Mutating a nanobody against an Anaerococcus DNA-packaging protein

Target, the DNA-packaging protein (possibly one domain of it): MKNAEKIDSLTTLVKQREGILNSVQDEYIKAIVEGVIKELEKQHGISVNLDDMDIFMLIVDMASFRYSNRDSIEGFPKHLEYRLRNFYINKSNDIEGE

Starting nanobody: QVQLQESGGGLVQAGGSLRVSCAASGRTSSIEATAWFRQAPGKEREFLAAMTRSGLFIYGDSVRGRFTISRDYAKNSVDLQLDGLRPEDTAVYYCAAYVPLGRGSSYNTEKYWGQGTQVTVSS

Structure prediction before any mutation:
Amino acid sequence: MKNAEKIDSLTTLVKQREGILNSVQDEYIKAIVEGVIKELEKQHGISVNLDDMDIFMLIVDMASFRYSNRDSIEGFPKHLEYRLRNFYINKSNDIEGE
Amino acid sequence: QVQLQESGGGLVQAGGSLRVSCAASGRTSSIEATAWFRQAPGKEREFLAAMTRSGLFIYGDSVRGRFTISRDYAKNSVDLQLDGLRPEDTAVYYCAAYVPLGRGSSYNTEKYWGQGTQVTVSS
Repeated sequence: MKNAEKIDSLTTLVKQREGILNSVQDEYIKAIVEGVIKELEKQHGISVNLDDMDIFMLIVDMASFRYSNRDSIEGFPKHLEYRLRNFYINKSNDIEGE
Repeated sequence: QVQLQESGGGLVQAGGSLRVSCAASGRTSSIEATAWFRQAPGKEREFLAAMTRSGLFIYGDSVRGRFTISRDYAKNSVDLQLDGLRPEDTAVYYCAAYVPLGRGSSYNTEKYWGQGTQVTVSS
């Protein structure tokens, strides 16, 4: 399935960024990726389109942050919060979007 | 720092083909994805296709089946083959690279843009 392939790619990019060479944590990292997608939809009201590369790479960033800070569930760093706010504002005011 | 330069734009008749190329320089090993976009006058920039470091190819719905992204290892470029061109494909075509900030930064990606290459499709 195409979304499954994209979720695997997101997981692989997180692993590559974090320097993870084995598959021991694959299901855990995949769960983080899927959790980030749900967070975008449920908490931020963003319709996640995995063909939108800006959203695709935002998910990599958010999941990488969650992986690196897995003993903390507090808010994202300001750069990620700013990117999330921009997507939310654009969705709320989207007259020109698709 | 990553720098991108597009080439291969030009004038082509409807139904024709064109190949645009994106050459990257600088810290190219840090690129996690390379994407092609286009922007027609008065319109928002539109995603066309991307190639990720993980080996995934992603295509926008409007160009699926007509445009093909690929890597040219001889030129060390990411190319977009534009087939079946129509006048509505007339736009500036932009290459973008997604690069994480700093070594070890796991949560911040910047997008670097090229200057663009003009593609004009006559009827």

The site was mostly helical, with hydrophobic target residues L13, M53, F56, M57 and F65 among charged ones such as R17, D54 and D61. All structures and binding effects here came from a predictive model, not from experiments. Numbering is sequential along each chain, not by an antibody scheme. Each variant was built on the incumbent, the best design so far.

1. A33P altered a CDR1 alanine that grazed target M53 and M57, and L56F a CDR2 leucine lying against target E5, K6, S9 and F56. Carrying both, the binder was predicted to be greatly impaired in binding. No reliable pose emerged. Proline's rigidity or phenylalanine's bulk could have been responsible.

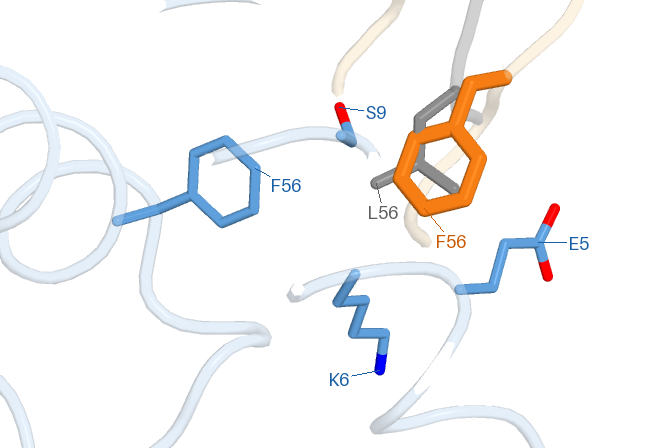
L56F overlaid on the earlier pose near target E5, K6, S9 and F56, with the old side chain gray, the new one orange and target residues blue. In every panel, a dashed line is a polar contact in that particular model; the text counts only contacts that most of the models share.

2. In CDR3, Y98T replaced a tyrosine that contacted target M53 and M57 and hydrogen-bonded to D54, while S106E replaced a serine brushing target F65. The pair made predicted binding much weaker, with no dependable pose. Threonine probably lacked tyrosine's reach, though the glutamate may also have contributed.

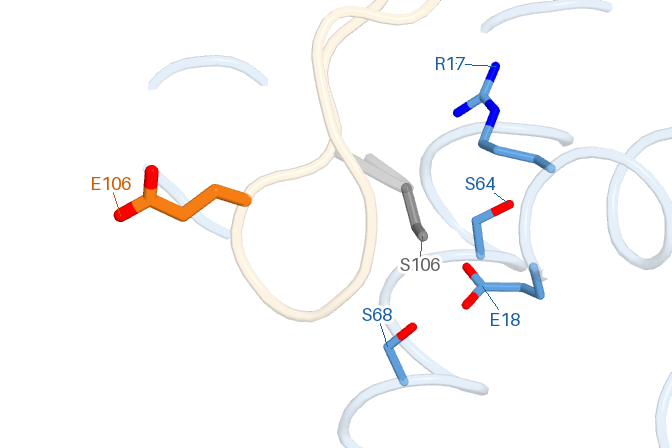
S106E overlaid on the earlier pose near target R17, E18, S64 and S68.

3. S54R changed a CDR2 serine that hydrogen-bonded to target S9 and touched T12 and L13, and Y98L removed the same tyrosine. This form was expected to grip the target far less tightly and could not be placed confidently. Arginine may have crowded the helix, and leucine could not supply tyrosine's hydrogen bond.

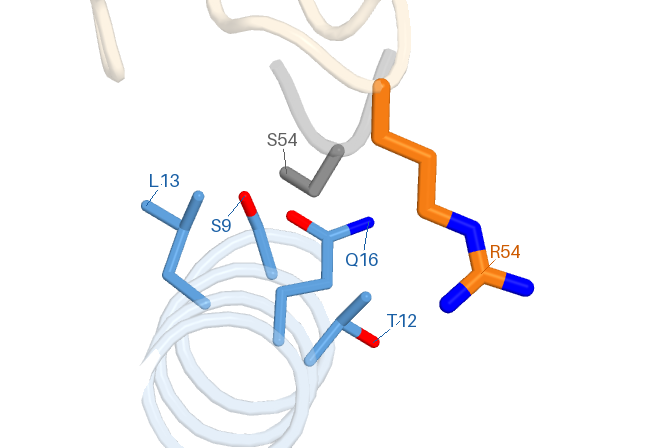
S54R overlaid on the earlier pose near target S9, T12, L13 and Q16.

4. A33L enlarged the alanine beside target M53 and M57. In modelled binding, it made the binder superior to the incumbent, and it was kept. Leucine lightly touched target L13, M53, F56 and M57, plausibly filling hydrophobic space. Some nearby packing was lost, but binder F37 reached target M53 and binder S54 bonded to target Q16.

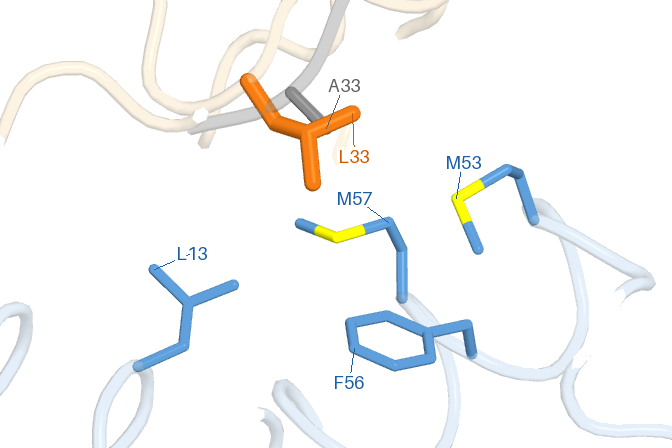
A33L with target L13, M53, F56 and M57.

5. Y98E was paired with Y107E, which replaced a CDR3 tyrosine then resting on target S64, F65, S68 and L80 and hydrogen-bonding to S68 and, through backbone, H79. Introducing them sharply lowered predicted affinity and left no credible pose. Two acids probably suited these partly hydrophobic surfaces poorly, especially near target D54.

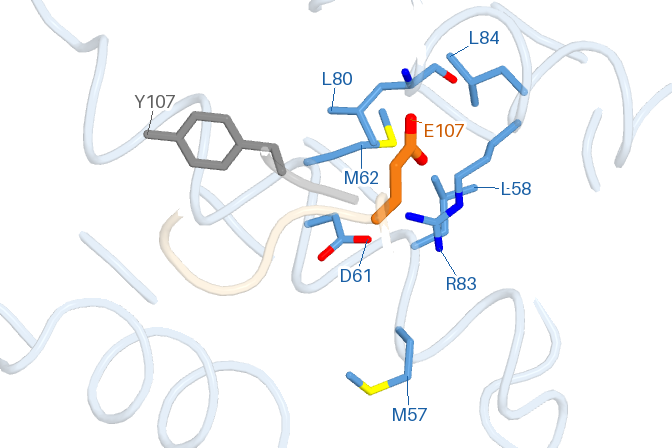
Y107E overlaid on the earlier pose near target M57, D61, L80 and R83.

6. L56I reshaped the leucine now lying against target S9 and T12. Carrying it, the binder was essentially unchanged in predicted binding, so the incumbent stayed. Isoleucine kept both contacts, suggesting that either branching pattern fitted.

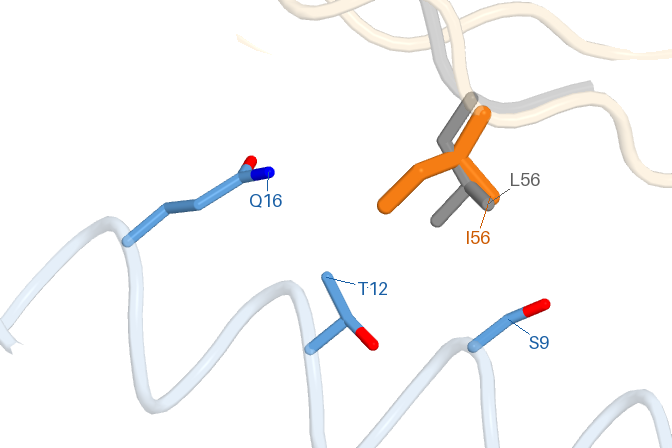
L56I with target S9, T12 and Q16.

7. A35R replaced a CDR1 alanine that only just reached target M53. It made computed binding far weaker, and no trustworthy pose was found. A long, charged side chain likely could not fit beside the methionine, even with target D54 nearby.

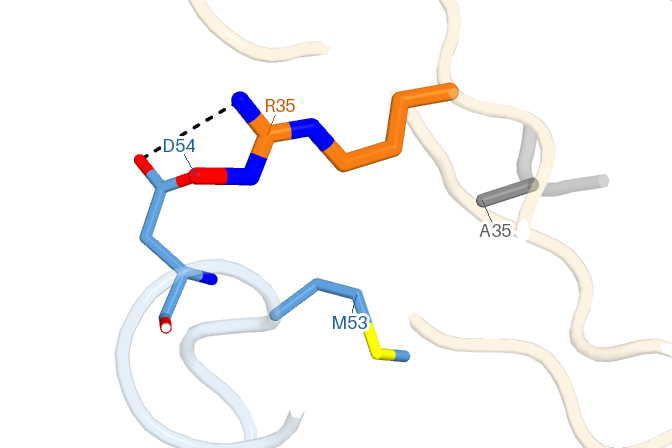
A35R with target M53 and D54.

8. L33K changed the leucine at the target's hydrophobic patch, and Y107M the tyrosine against target S64, F65, S68 and L80. This form was predicted to hold the target much less tightly, without a convincing pose. Burying lysine's charge was a plausible cost, as was losing tyrosine's ring and hydroxyl.

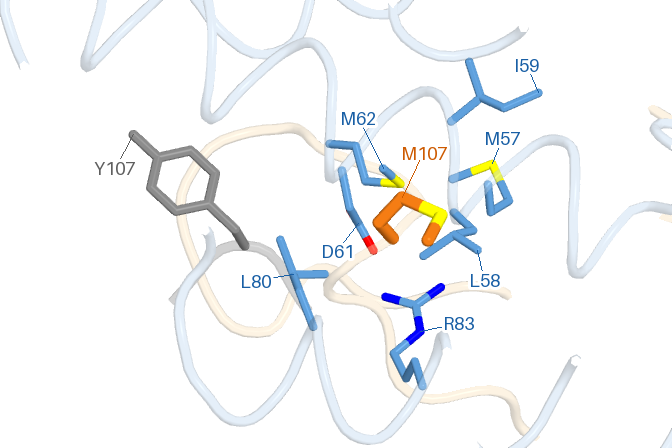
Y107M overlaid on the earlier pose near target M57, D61, L80 and R83.

9. T52K replaced a CDR2 threonine against target L13, and P100V a CDR3 proline skimming target R17. Together they made the binder far inferior to the incumbent in predicted binding. Lysine still met L13 and valine settled against R17, while binder Y107 shifted from target F65 and S68 toward R17. These contacts did not explain so large a drop.

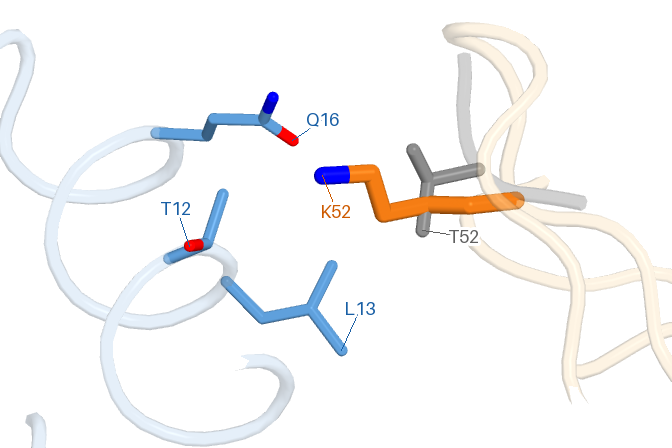
T52K with target T12, L13 and Q16.

10. S105G and S106D changed two CDR3 serines in marginal contact with target H79. Introducing them raised predicted affinity, and both were carried forward. G105 made a backbone-to-backbone hydrogen bond with target F65, and D106 hydrogen-bonded to H79. Binder Y107 traded target S64, F65 and S68 for R17. Glycine's flexibility may have let the loop reseat, but neither mutation was tested alone.

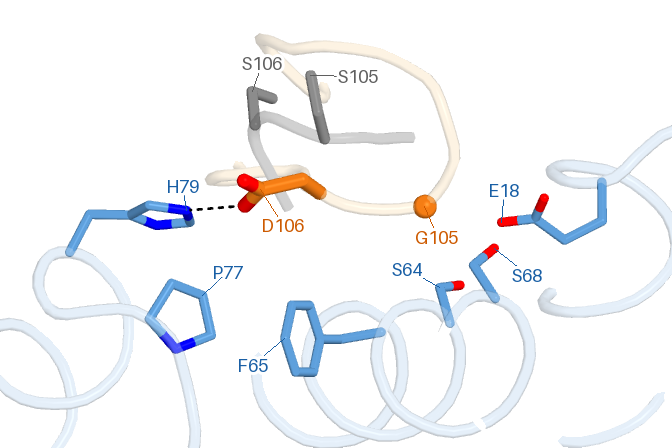
S105G and S106D with target S64, F65, S68, P77 and H79.

11. In CDR2, F57V replaced a phenylalanine grazing target S9, and I58N an isoleucine against target S9 and F56. Carrying both, the binder was impaired in modelled binding. Valine made no steady contact, asparagine only brushed target K6 and F56, and binder D61 lost a salt bridge to K6. Reduced hydrophobic packing was a likely cause.

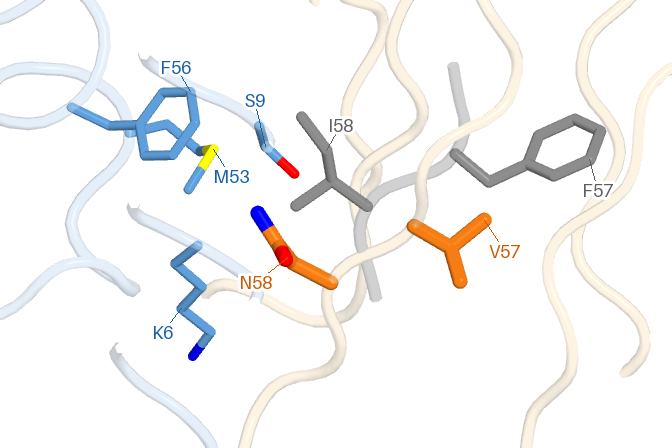
F57V and I58N with target K6, S9, M53 and F56.

12. D106N altered the aspartate bonded to target H79, and K111H a CDR3 lysine salt-bridged to target D54. They made predicted binding about the same and were not kept. Asparagine retained the H79 bond, so charge seemed unnecessary there. Histidine hardly reached D54, and binder Y98 also lost its bond to that residue, apparently at little net cost.

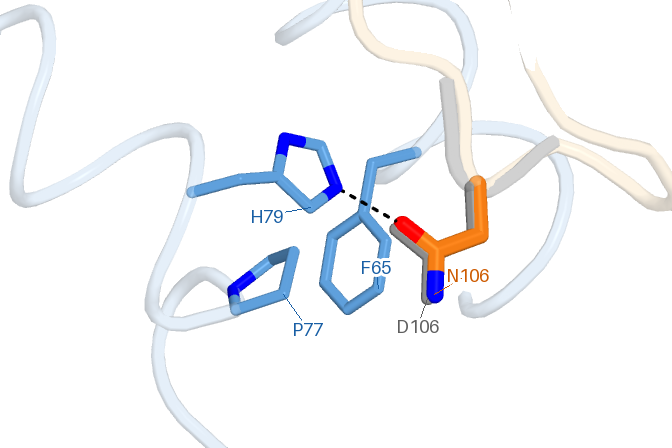
D106N with target F65, P77 and H79.

13. D106F replaced that aspartate, and T109I a CDR3 threonine that hydrogen-bonded to target R17 and D61 and touched M57. This form was computed to grip the target far less tightly. Phenylalanine lay against target P77, and isoleucine against target M57, D61 and R83. Both original residues' hydrogen bonds vanished, as did those of binder G105 and N108, and packing presumably could not compensate.

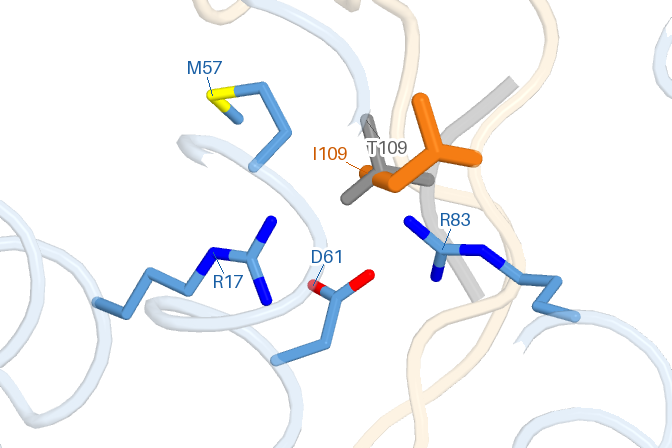
T109I with target R17, M57, D61 and R83.

14. G105R replaced the glycine bonded to target F65's backbone, while K111H again changed the partner of target D54. In predicted binding, they made the binder inferior to the incumbent. Arginine lost the backbone bond and merely skimmed target F65 and P77. Since K111H had been tolerated in variant 12, arginine was the likelier cause.

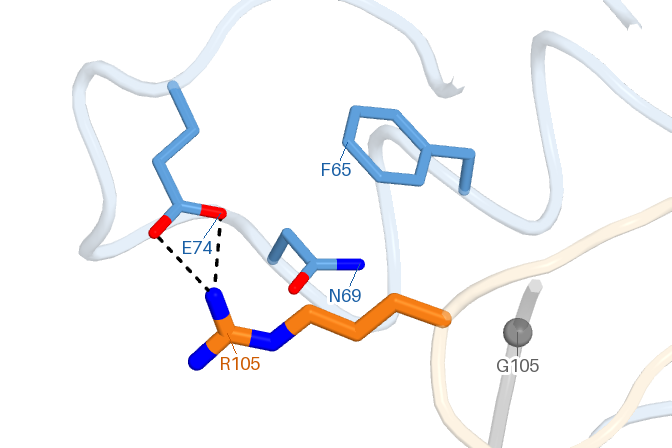
G105R with target F65, N69 and E74, the old binder overlaid on the new pose.

15. T109K changed only the threonine linking target R17 and D61. Introducing it greatly lowered expected affinity. Lysine found no steady contact, binder G105 lost its bond to target F65, and binder E32 ended up near the like-charged target D61. The site seemed to need a compact hydrogen-bonding side chain, consistent with variant 13.

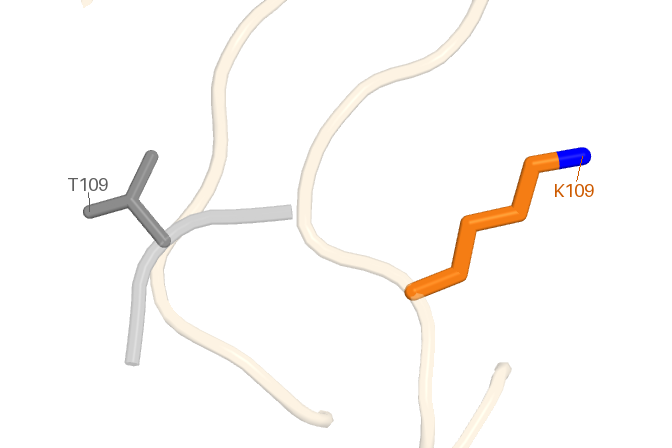
T109K, with the old binder overlaid on the new pose and no target residue close enough to draw.

16. S54G removed the serine side chain bonded to target Q16. Carrying it, the binder was improved in predicted binding and became the incumbent. Glycine scarcely touched Q16, while binder I58 gained contact with target K6. Less bulk or more backbone freedom may have helped CDR2 settle, though the contacts left this uncertain.

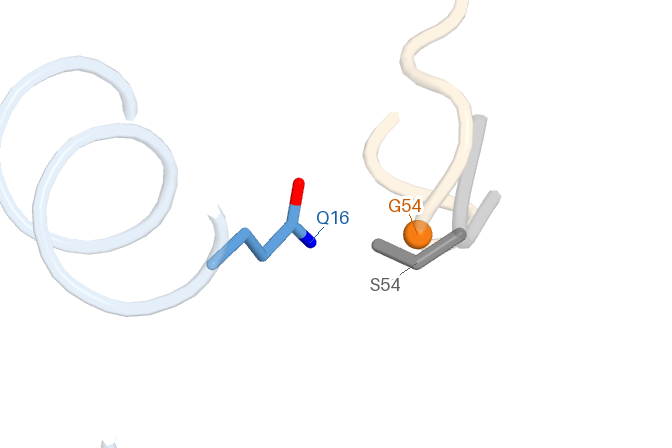
S54G with target Q16.

The best design combined A33L, S54G, S105G and S106D. It had a confidently modelled interface and was predicted to bind far better than the starting nanobody.

Final nanobody: QVQLQESGGGLVQAGGSLRVSCAASGRTSSIELTAWFRQAPGKEREFLAAMTRGGLFIYGDSVRGRFTISRDYAKNSVDLQLDGLRPEDTAVYYCAAYVPLGRGGDYNTEKYWGQGTQVTVSS

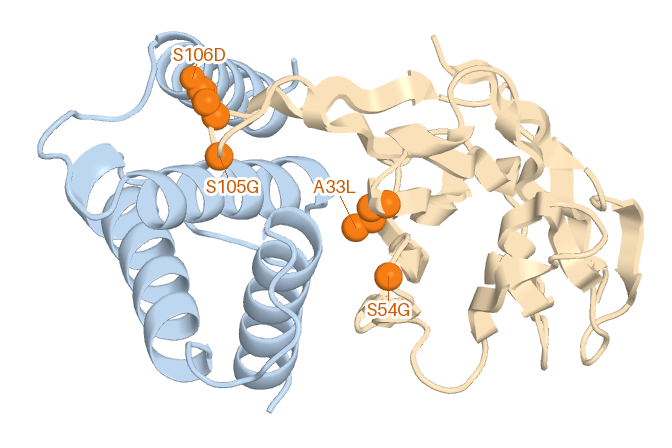
The final complex, with the target pale blue, the binder pale orange and side chains differing from the start as orange spheres.

The predictions favored hydrophobic cover for target M53, F56 and M57, supplied by binder L33, F37, F47, I58 and Y98. Every variant replacing Y98 fared badly, though each carried a second mutation. Binder position 56 accepted leucine or isoleucine, and position 54 did best as glycine.

Around that core, they favored precise polar contacts: binder T109 linking target R17 and D61, G105 meeting the backbone of target F65, and aspartate or asparagine at 106 bonding to target H79. Binder K111's salt bridge appeared less important. The clearest things to avoid were arginine at binder position 35 and lysine at 109. Paired mutations also cautioned against charge at 33, 52, 98 or 107, arginine at 54 or 105, and hydrophobic replacements at 106 and 109.